Engineer: How does an antibody grip a site where greasy helical side chains lie beside exposed loop backbone and charged residues? The target is a DUF6036 domain-containing protein from Nitrospirota, possibly just one domain of it.

Target sequence: MFYEEIFKSLNKRHIDYVVVGGVALVLHGIVRLTADLDLMLSLEEKNIARFVDVMNEFGYKPRIPVKAEELLDPKKRDYWLKEKNMKVFSFYHPHEAISLIDIFIYEPVDYNELKKHSVKMKIGNFFVPVTSIDDLIRLKKISGRKQDIEDIKVLKEIKKYEKKQK

Starting antibody Fv: VH: QVQLQQSGAELVRPGTSVKMSCKAAGYSFFRNIMGWIKQRPGHGLEWIGDIDLYDGETNYNEKFKVKATLTADTSSVTAYMQLSSLTSEDSAIYYCTRGQLGLIAYWGQGTLVTVSA VL: DIVMTQSPSSLAMSVGQKVTLSCKSSQSLFSKKTKRNLLAWYQQKPGQSPKMLVYFGAIRVSGVPDRFIGSGSGTDFTLTISSVQAEDLADYFCQQSVGYPHTFGAGTKLELK

A model of the two together, with the target as the first chain:
């Protein structure tokens, strides 16, 4: 599956990231279909550059008509966030059109704390850093959409369920 | 909005075959298993089998292994089920399904099959 | 095959009453691989496809009302509706996916007075 090769390359190249969003929800035990991979990256220039190299290697292209390398420029990220209300930069694959890779272009929560709280979870044959249930709840409270409110309820139930199983 | 769209109702004669379809809205990030369920009044819900849309790997309930054939078209994100040698026992609503770990998050609208002499 | 036994087979209740549906399996539904009970509860209203209410025996699907409460583990599971509403008229099924073939209970028909 394409997602295994992506994570293999992210880990091999020591890219600093945490899995968030729909994939993180499913890994924590929400049963739903999710097509997109949502990541928070360390927004340090070298880290973003390595990530862009992985996207180019796998044939992933920006969803908007810009070069992927523009993601490295903090002034461009700030412009997209403030003037276009764009919170994520999306990559698509020409042959996997239903599959998007979304990168947050700002830190809605402190990245270092998010990474510190992250848990290693298995995808295929290797482990990836996934945001904690508590930090998922924080992120969903910030976005505050109706679906996010319902997801918070389910995440709290999963947390209770996991305590009972210990 | 519509996650699973099934083909329309079928009225068929005993001894014939029928092939129904189930089109998914798209691929999931995780495994893409399409299941099939039979429902008859008074007989509850019976799992027929499932198919992986990506590699075509199938699992069958032994009860249906001769009756049902599951196939998939990866490019159109569509699963198919063919029922052979139809009898009145095959008259039912057939659902296609998607979910995780065999638990069903999404159900198609169902395909009614009526086997009538 | 794993046998799923539901009780009662039917039940008539008034709005506001608490109802408890039972589902028992012939073997444990706890998956050591996933550390989850692989059991779900489905609601099927007349003329509609089933919909999942509860999975892993206890986790409510997003958007399902708080009055639906799943509990249990291993071989014994319950679905409780804490205060039945008119729209809860339906058949309720449990289903396991720990083993092949996946199997369903025979269902509980909930009727309102």
């Amino acid at each position: 599956m394409f997602y295994e090769e992506i994570f293999k390359s992210l880990n091999k190249r020591h890219i600093d990231y945490v899995v968030v969003g729909g994939v993180a929800l499913v890994l924590h035990g929400i049963v739903r279909l999710t097509a997109d991979l949502d990541l928070m990256l360390s927004l340090e220039e070298k880290n973003i550059a390595r990530f862009v190299d992985v996207m180019n290697e796998f044939g992933y292209k920006p969803r908007i008509p810009v070069k992927a390398e523009e993601l490295l420029d903090p002034k461009k990220r700030d412009y997209w966030l403030k003037e276009k209300n764009m919170k994520v930069f999306s990559f698509y694959h020409p042959h996997e059109a239903i599959s998007l890779i979304d990168i947050f272009i700002y830190e809605p929560v402190d990245y270092n704390e998010l990474k510190k709280h992250s848990v290693k979870m298995k995808i295929g044959n290797f482990f990836v850093p996934v945001t904690s249930i508590d930090d998922l709840i924080r992120l969903k409270k910030i976005s505050g959409r109706k679906q996010d409110i319902e997801d918070i309820k389910v995440l709290k139930e999963i947390k209770k369920y996991e305590k009972k199983q210990k | 909005q519509v996650q699973l769209q099934q083909s329309g109702a079928e009225l068929v004669r005993p001894g014939t075959s029928v092939k129904m379809s189930c089109k998914a809205a798209g691929y999931s990030f995780f495994r893409n298993i399409m299941g099939w369920i039979k429902q008859r009044p008074g007989h509850g819900l019976e799992w027929i089998g499932d198919i992986d849309l990506y590699d075509g790997e199938t699992n069958y309930n032994e009860k249906f292994k001769v009756k049902a054939t599951l196939t998939a078209d990866t490019s159109s994100v569509t699963a198919y089920m063919q029922l052979s040698s139809l009898t009145s026992e095959d008259s039912a609503i057939y659902y296609c399904t998607r979910g995780q770990l065999g638990l069903i998050a999404y159900w198609g609208q169902g395909t009614l099959v009526t086997v009538s002499a | 095959d794993i046998v799923m036994t539901q009780s009662p087979s039917s039940l008539a209740m008034s709005v506001g009453q608490k109802v408890t549906l039972s589902c028992k399996s012939s073997q444990s539904l706890f998956s050591k691989k996933t550390k989850r009970n692989l059991l779900a509860w489905y609601q099927q209203k007349p003329g509609q496809s089933p919909k999942m209410l509860v999975y892993f025996g206890a986790i409510r699907v997003s958007g399902v009302p708080d009055r639906f409460i799943g509990s249990g583990s291993g071989t014994d599971f319950t679905l409780t509706i804490s205060s039945v509403q008119a729209e809860d008229l339906a058949d309720y099924f449990c289903q396991q996916s720990v083993g092949y073939p996946h199997t369903f209970g025979a269902g509980t028909k909930l009727e309102l007075k």

Analyst: It has to cover nonpolar surface while satisfying the polar groups it buries. Every structure and binding effect here comes from computation rather than experiment. Numbering runs sequentially along each chain, not by an antibody scheme, and the template is the best design so far.

Engineer: Light Val61, in CDR-L2, grazes target Val154. I need a binder at least as good as the template. Does Val61Tyr clear that bar?

Analyst: Yes, it is predicted to surpass it, and becomes the template. The tyrosine brushes target Val31, while heavy Gln100 and light Ser62 lose hydrogen bonds and light Met52 leaves target Val31. These contacts don't explain the gain.

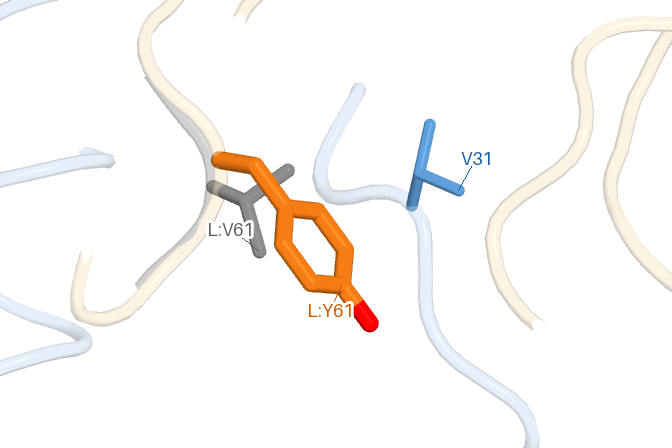
Light Val61Tyr beside target Val31, with the old side chain gray, the new one orange and the target blue. Here and below, any dashes link polar atoms that lie close in one sampled model; a bond that most other predictions lack is treated as absent in the text.

Engineer: In the same loop, light Ala58 rests against target Tyr161. Does Ala58Arg strengthen or weaken the complex?

Analyst: It weakens the modelled complex, so alanine stays. Arginine still meets target Tyr161 but lies near target Lys164, and light Asn37 and Ile59 each lose a contact with that tyrosine. Charge repulsion and crowding are plausible causes.

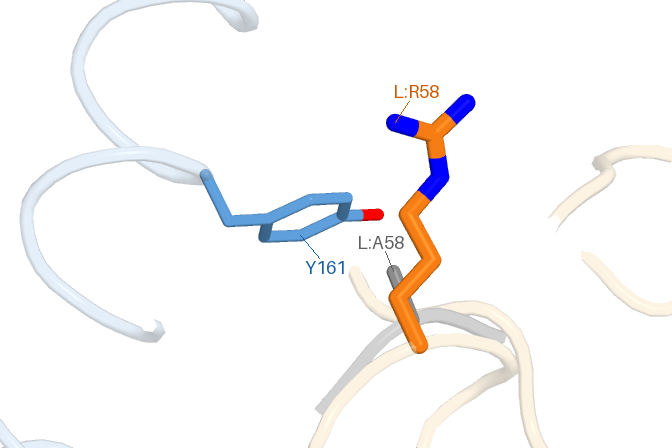
Light Ala58Arg with target Tyr161.

Engineer: Heavy Arg98, in CDR-H3, lies against target Leu33. Is Arg98Ser better, worse or the same for binding?

Analyst: Far worse, by prediction, so arginine stays. The variant has no reliable pose to inspect. Serine may be too short to cover the leucine or support the loop.

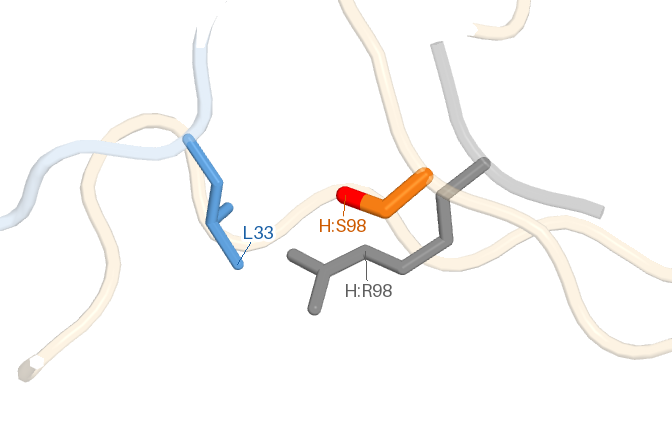
Heavy Arg98Ser with target Leu33.

Engineer: Heavy Tyr54, in CDR-H2, has no consistent target contact. Before I order Tyr54Ser, does it hurt binding?

Analyst: No, it is predicted to be essentially neutral, and the template stands. Serine finds no lasting partner either, suggesting the ring contributes little.

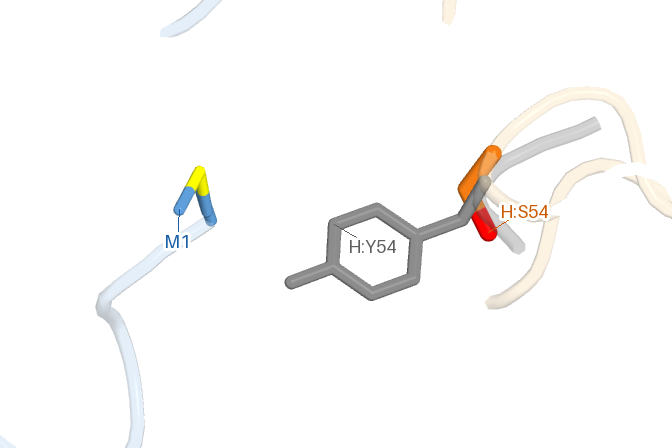
Heavy Tyr54Ser with target Met1.

Engineer: Heavy Gln100, in CDR-H3, skims target Val26, Ile30, Val31 and Arg32. Is Gln100Arg at least as good as the template?

Analyst: Yes, it matches it in predicted binding, but isn't carried forward. Arginine settles against target Val26 and heavy Ser28 against target Leu33, while heavy Phe29 leaves target Ala35. The gains and loss may cancel.

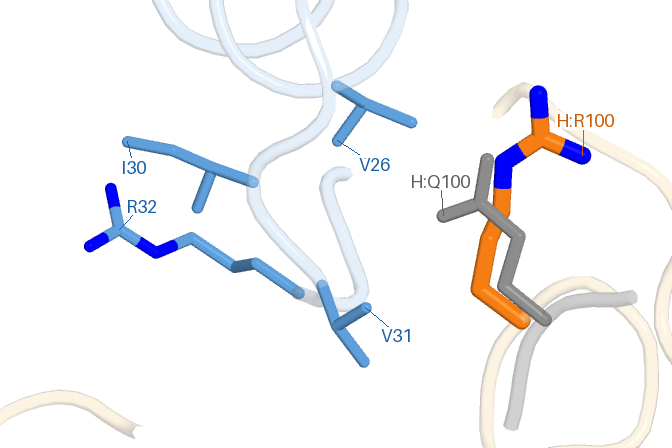
Heavy Gln100Arg with target Val26, Ile30, Val31 and Arg32.

Engineer: Light Arg36, in CDR-L1, forms a salt bridge with target Glu162 and a hydrogen bond to the backbone of target His28. Does Arg36Lys strengthen or weaken the complex?

Analyst: Neither, as modelled, so the template is unchanged. Lysine makes neither interaction and only grazes target Tyr161. Those polar contacts may be worth little, as often happens where water competes for them.

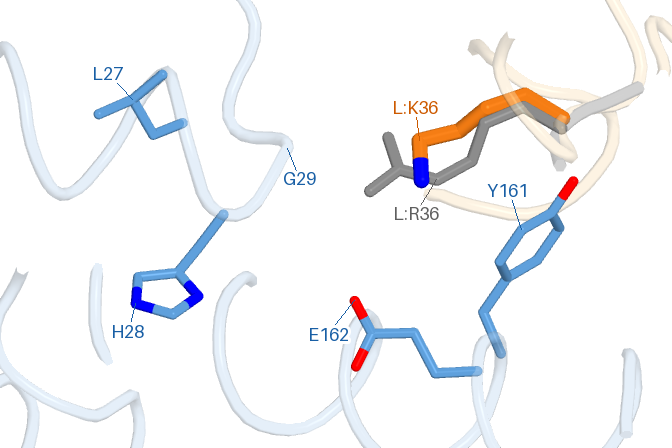
Light Arg36Lys with target Leu27, His28, Gly29, Tyr161 and Glu162.

Engineer: Heavy Tyr106, in CDR-H3, leans on target Leu33. Is Tyr106Arg better, worse or the same?

Analyst: Worse in predicted binding, so tyrosine stays. Arginine scarcely reaches the leucine, and light Tyr55 loses its hydrogen bond to the backbone of target Gly29, although light Arg36 gains contact with target Tyr161. An aromatic ring probably covers leucine better than a flexible, charged side chain does here.

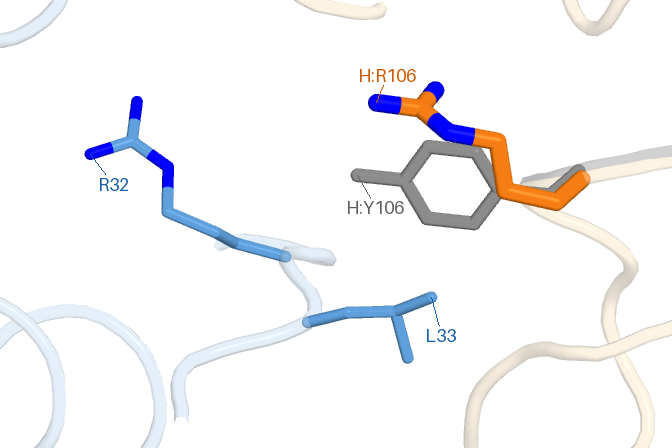
Heavy Tyr106Arg with target Arg32 and Leu33.

Engineer: Heavy Phe29, in CDR-H1, nestles among target Tyr3, Phe7, Val23, Thr34, Ala35, Leu37 and Ile123, with a backbone-to-backbone hydrogen bond to that threonine. Before Phe29Glu goes on the order sheet, does it hurt binding?

Analyst: Yes, predicted binding suffers severely, and phenylalanine stays. No dependable pose emerges. The likely problem is that glutamate must shed its water to enter a largely hydrophobic pocket, which it cannot fill as the ring does.

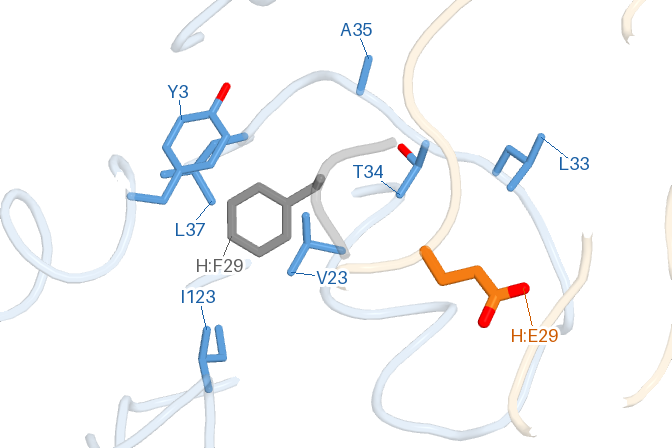
Heavy Phe29Glu laid onto the template's pose, with target Tyr3, Val23, Leu33, Thr34, Ala35, Leu37 and Ile123.

Engineer: Light His102, in CDR-L3, makes no persistent contact with the target. Does His102Val meet the template's standard?

Analyst: Yes, it exceeds it in the predictions and becomes the template. Valine has no regular target partner either, but heavy Tyr106 gains a hydrogen bond to the backbone of target Leu33, while heavy Phe29 loses contact with target Ala35. The effect is presumably indirect, perhaps through how the heavy and light chains fit together.

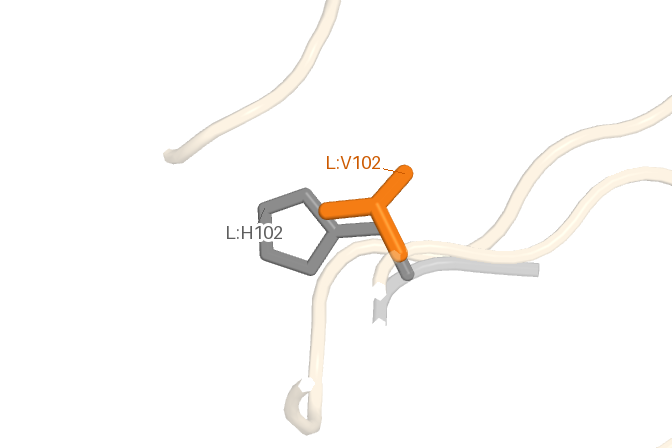
Light His102Val, with no target residue close enough to draw.

Engineer: Heavy Gly102, in CDR-H3, also lacks a stable target contact. Does Gly102Glu strengthen or weaken the complex?

Analyst: It strengthens the computed complex and joins the template. Glutamate itself doesn't engage the target, but neighbouring heavy Leu101 now covers target Val26 and Gly29, and heavy Phe29 regains target Ala35. Meanwhile heavy Phe30 leaves target Thr34, and light Arg36 and Ser62 lose hydrogen bonds. Replacing flexible glycine may favor a loop shape that presents the leucine.

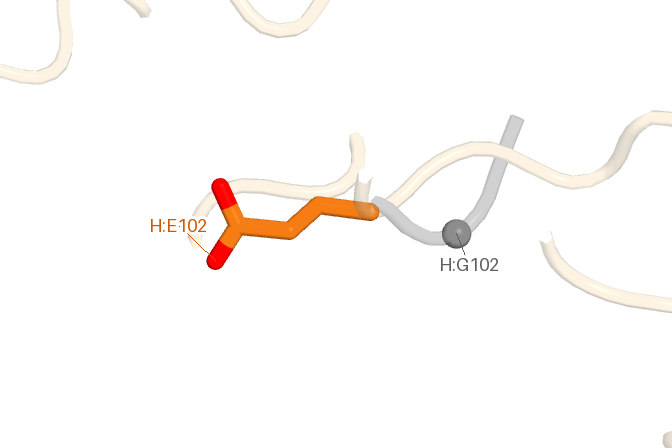
Heavy Gly102Glu, with no target residue close enough to draw.

Engineer: Heavy Arg31, in CDR-H1, just brushes target Met1. Is Arg31Phe better, worse or the same as the template?

Analyst: Worse, as computed, so arginine stays. The new ring finds no steady partner. Heavy Phe29 trades target Ile123 for target Ile98, which heavy Tyr27 releases. Heavy Tyr54 reaches target Met1, and light Tyr55 loses its packing against target Gly29. A hydrophobic ring here may disturb how the loop sits.

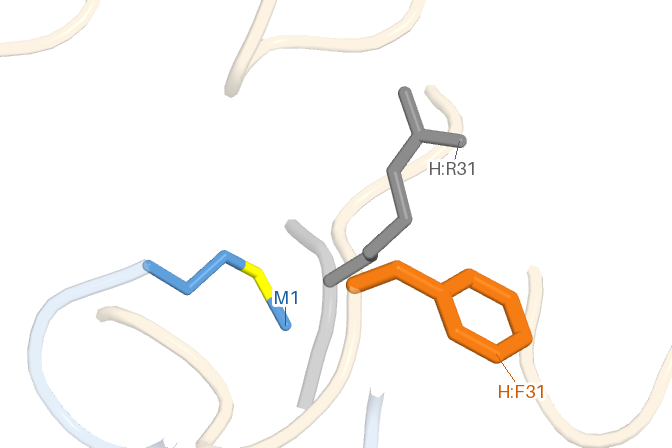
Heavy Arg31Phe with target Met1.

Engineer: Heavy Arg31Lys replaces that same arginine at the edge of target Met1. Before I order it, does it hurt binding?

Analyst: No, it is expected to be about neutral, and the template stands. Lysine has no lasting target contact either. Taken with the phenylalanine result, this suggests that a flexible, positive side chain suits the position, whether or not it reaches the methionine.

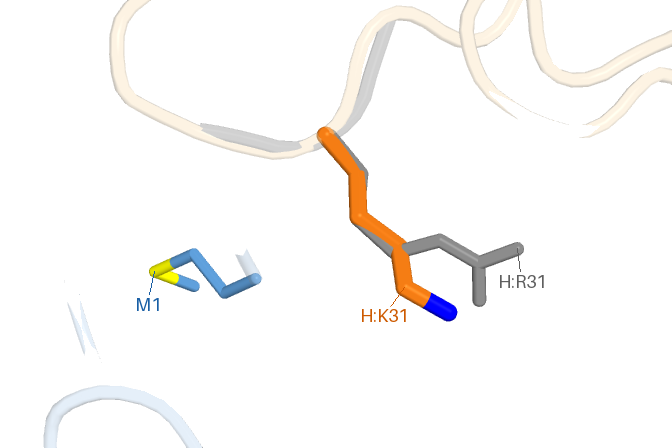
Heavy Arg31Lys with target Met1.

Engineer: Heavy Phe30, in CDR-H1, presses against target Val23, Val26 and Leu27. Does Phe30Tyr clear the bar the template sets?

Analyst: No, its predicted binding falls short, so phenylalanine stays. Tyrosine keeps target Leu27 and reaches target Met1 but loses both valines, and heavy Phe29 loses target Leu37. The added hydroxyl probably suits this nonpolar helical patch poorly and shifts the ring.

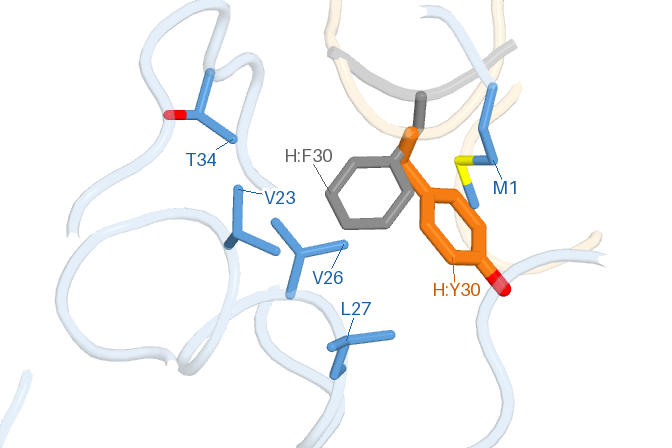
Heavy Phe30Tyr with target Met1, Val23, Val26, Leu27 and Thr34.

Engineer: Heavy Tyr54 still has no regular partner on the target. Does Tyr54Arg strengthen or weaken the complex?

Analyst: Neither, by prediction, so tyrosine stays. Arginine makes no consistent contact, just as serine makes none. The position seems tolerant because it contributes little to the interface.

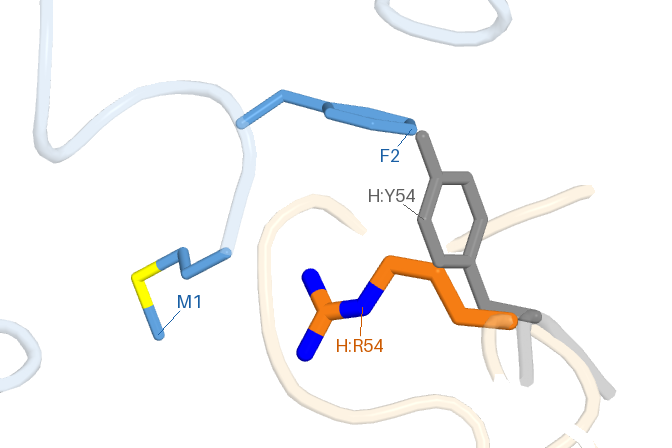
Heavy Tyr54Arg with target Met1 and Phe2.

Engineer: Which design is best overall?

Analyst: The one carrying light Val61Tyr, light His102Val and heavy Gly102Glu. Its predicted binding is far better than the starting design's, and its interface is modelled with confidence.

Final sequence: VH: QVQLQQSGAELVRPGTSVKMSCKAAGYSFFRNIMGWIKQRPGHGLEWIGDIDLYDGETNYNEKFKVKATLTADTSSVTAYMQLSSLTSEDSAIYYCTRGQLELIAYWGQGTLVTVSA VL: DIVMTQSPSSLAMSVGQKVTLSCKSSQSLFSKKTKRNLLAWYQQKPGQSPKMLVYFGAIRYSGVPDRFIGSGSGTDFTLTISSVQAEDLADYFCQQSVGYPVTFGAGTKLELK

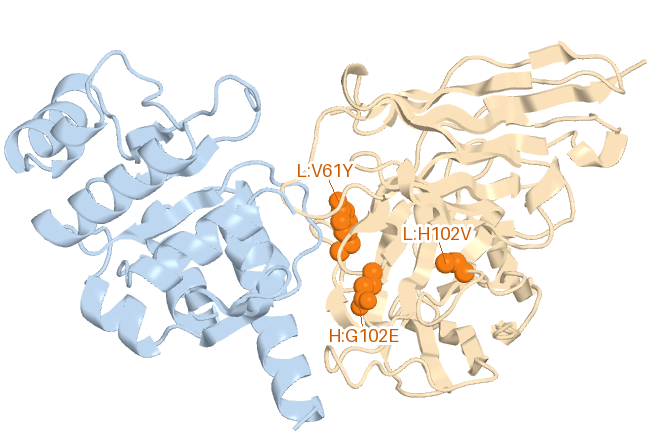
The whole final complex, with the target pale blue, the binder pale orange and the side chains that differ from the start as orange spheres.

Engineer: So what does this target want from a binder?

Analyst: The predictions favor phenylalanine at heavy 29, filling the hydrophobic pocket, and at heavy 30, covering target Val23, Val26 and Leu27. They also favor keeping heavy Arg98 and Tyr106 against target Leu33. In the final model, heavy Leu101 and light Tyr55 and Tyr61 gather around target Val31, while light Phe56, Ala58 and Ile59 surround target Tyr161. Heavy Ser28 and Gln100 and light Tyr55 supply hydrogen bonds to the target's loop backbone, and light Arg60 pairs with target Glu157, though several of these positions are untested.

Away from direct contact, the predictions favor valine at light 102, glutamate at heavy 102, and arginine or lysine at heavy 31. Heavy 54, heavy 100 and light 36 tolerate the replacements tried. The models disfavor a negative charge at heavy 29 and serine at heavy 98 most strongly, and also a ring hydroxyl at heavy 30, phenylalanine at heavy 31, and arginine at heavy 106 or light 58.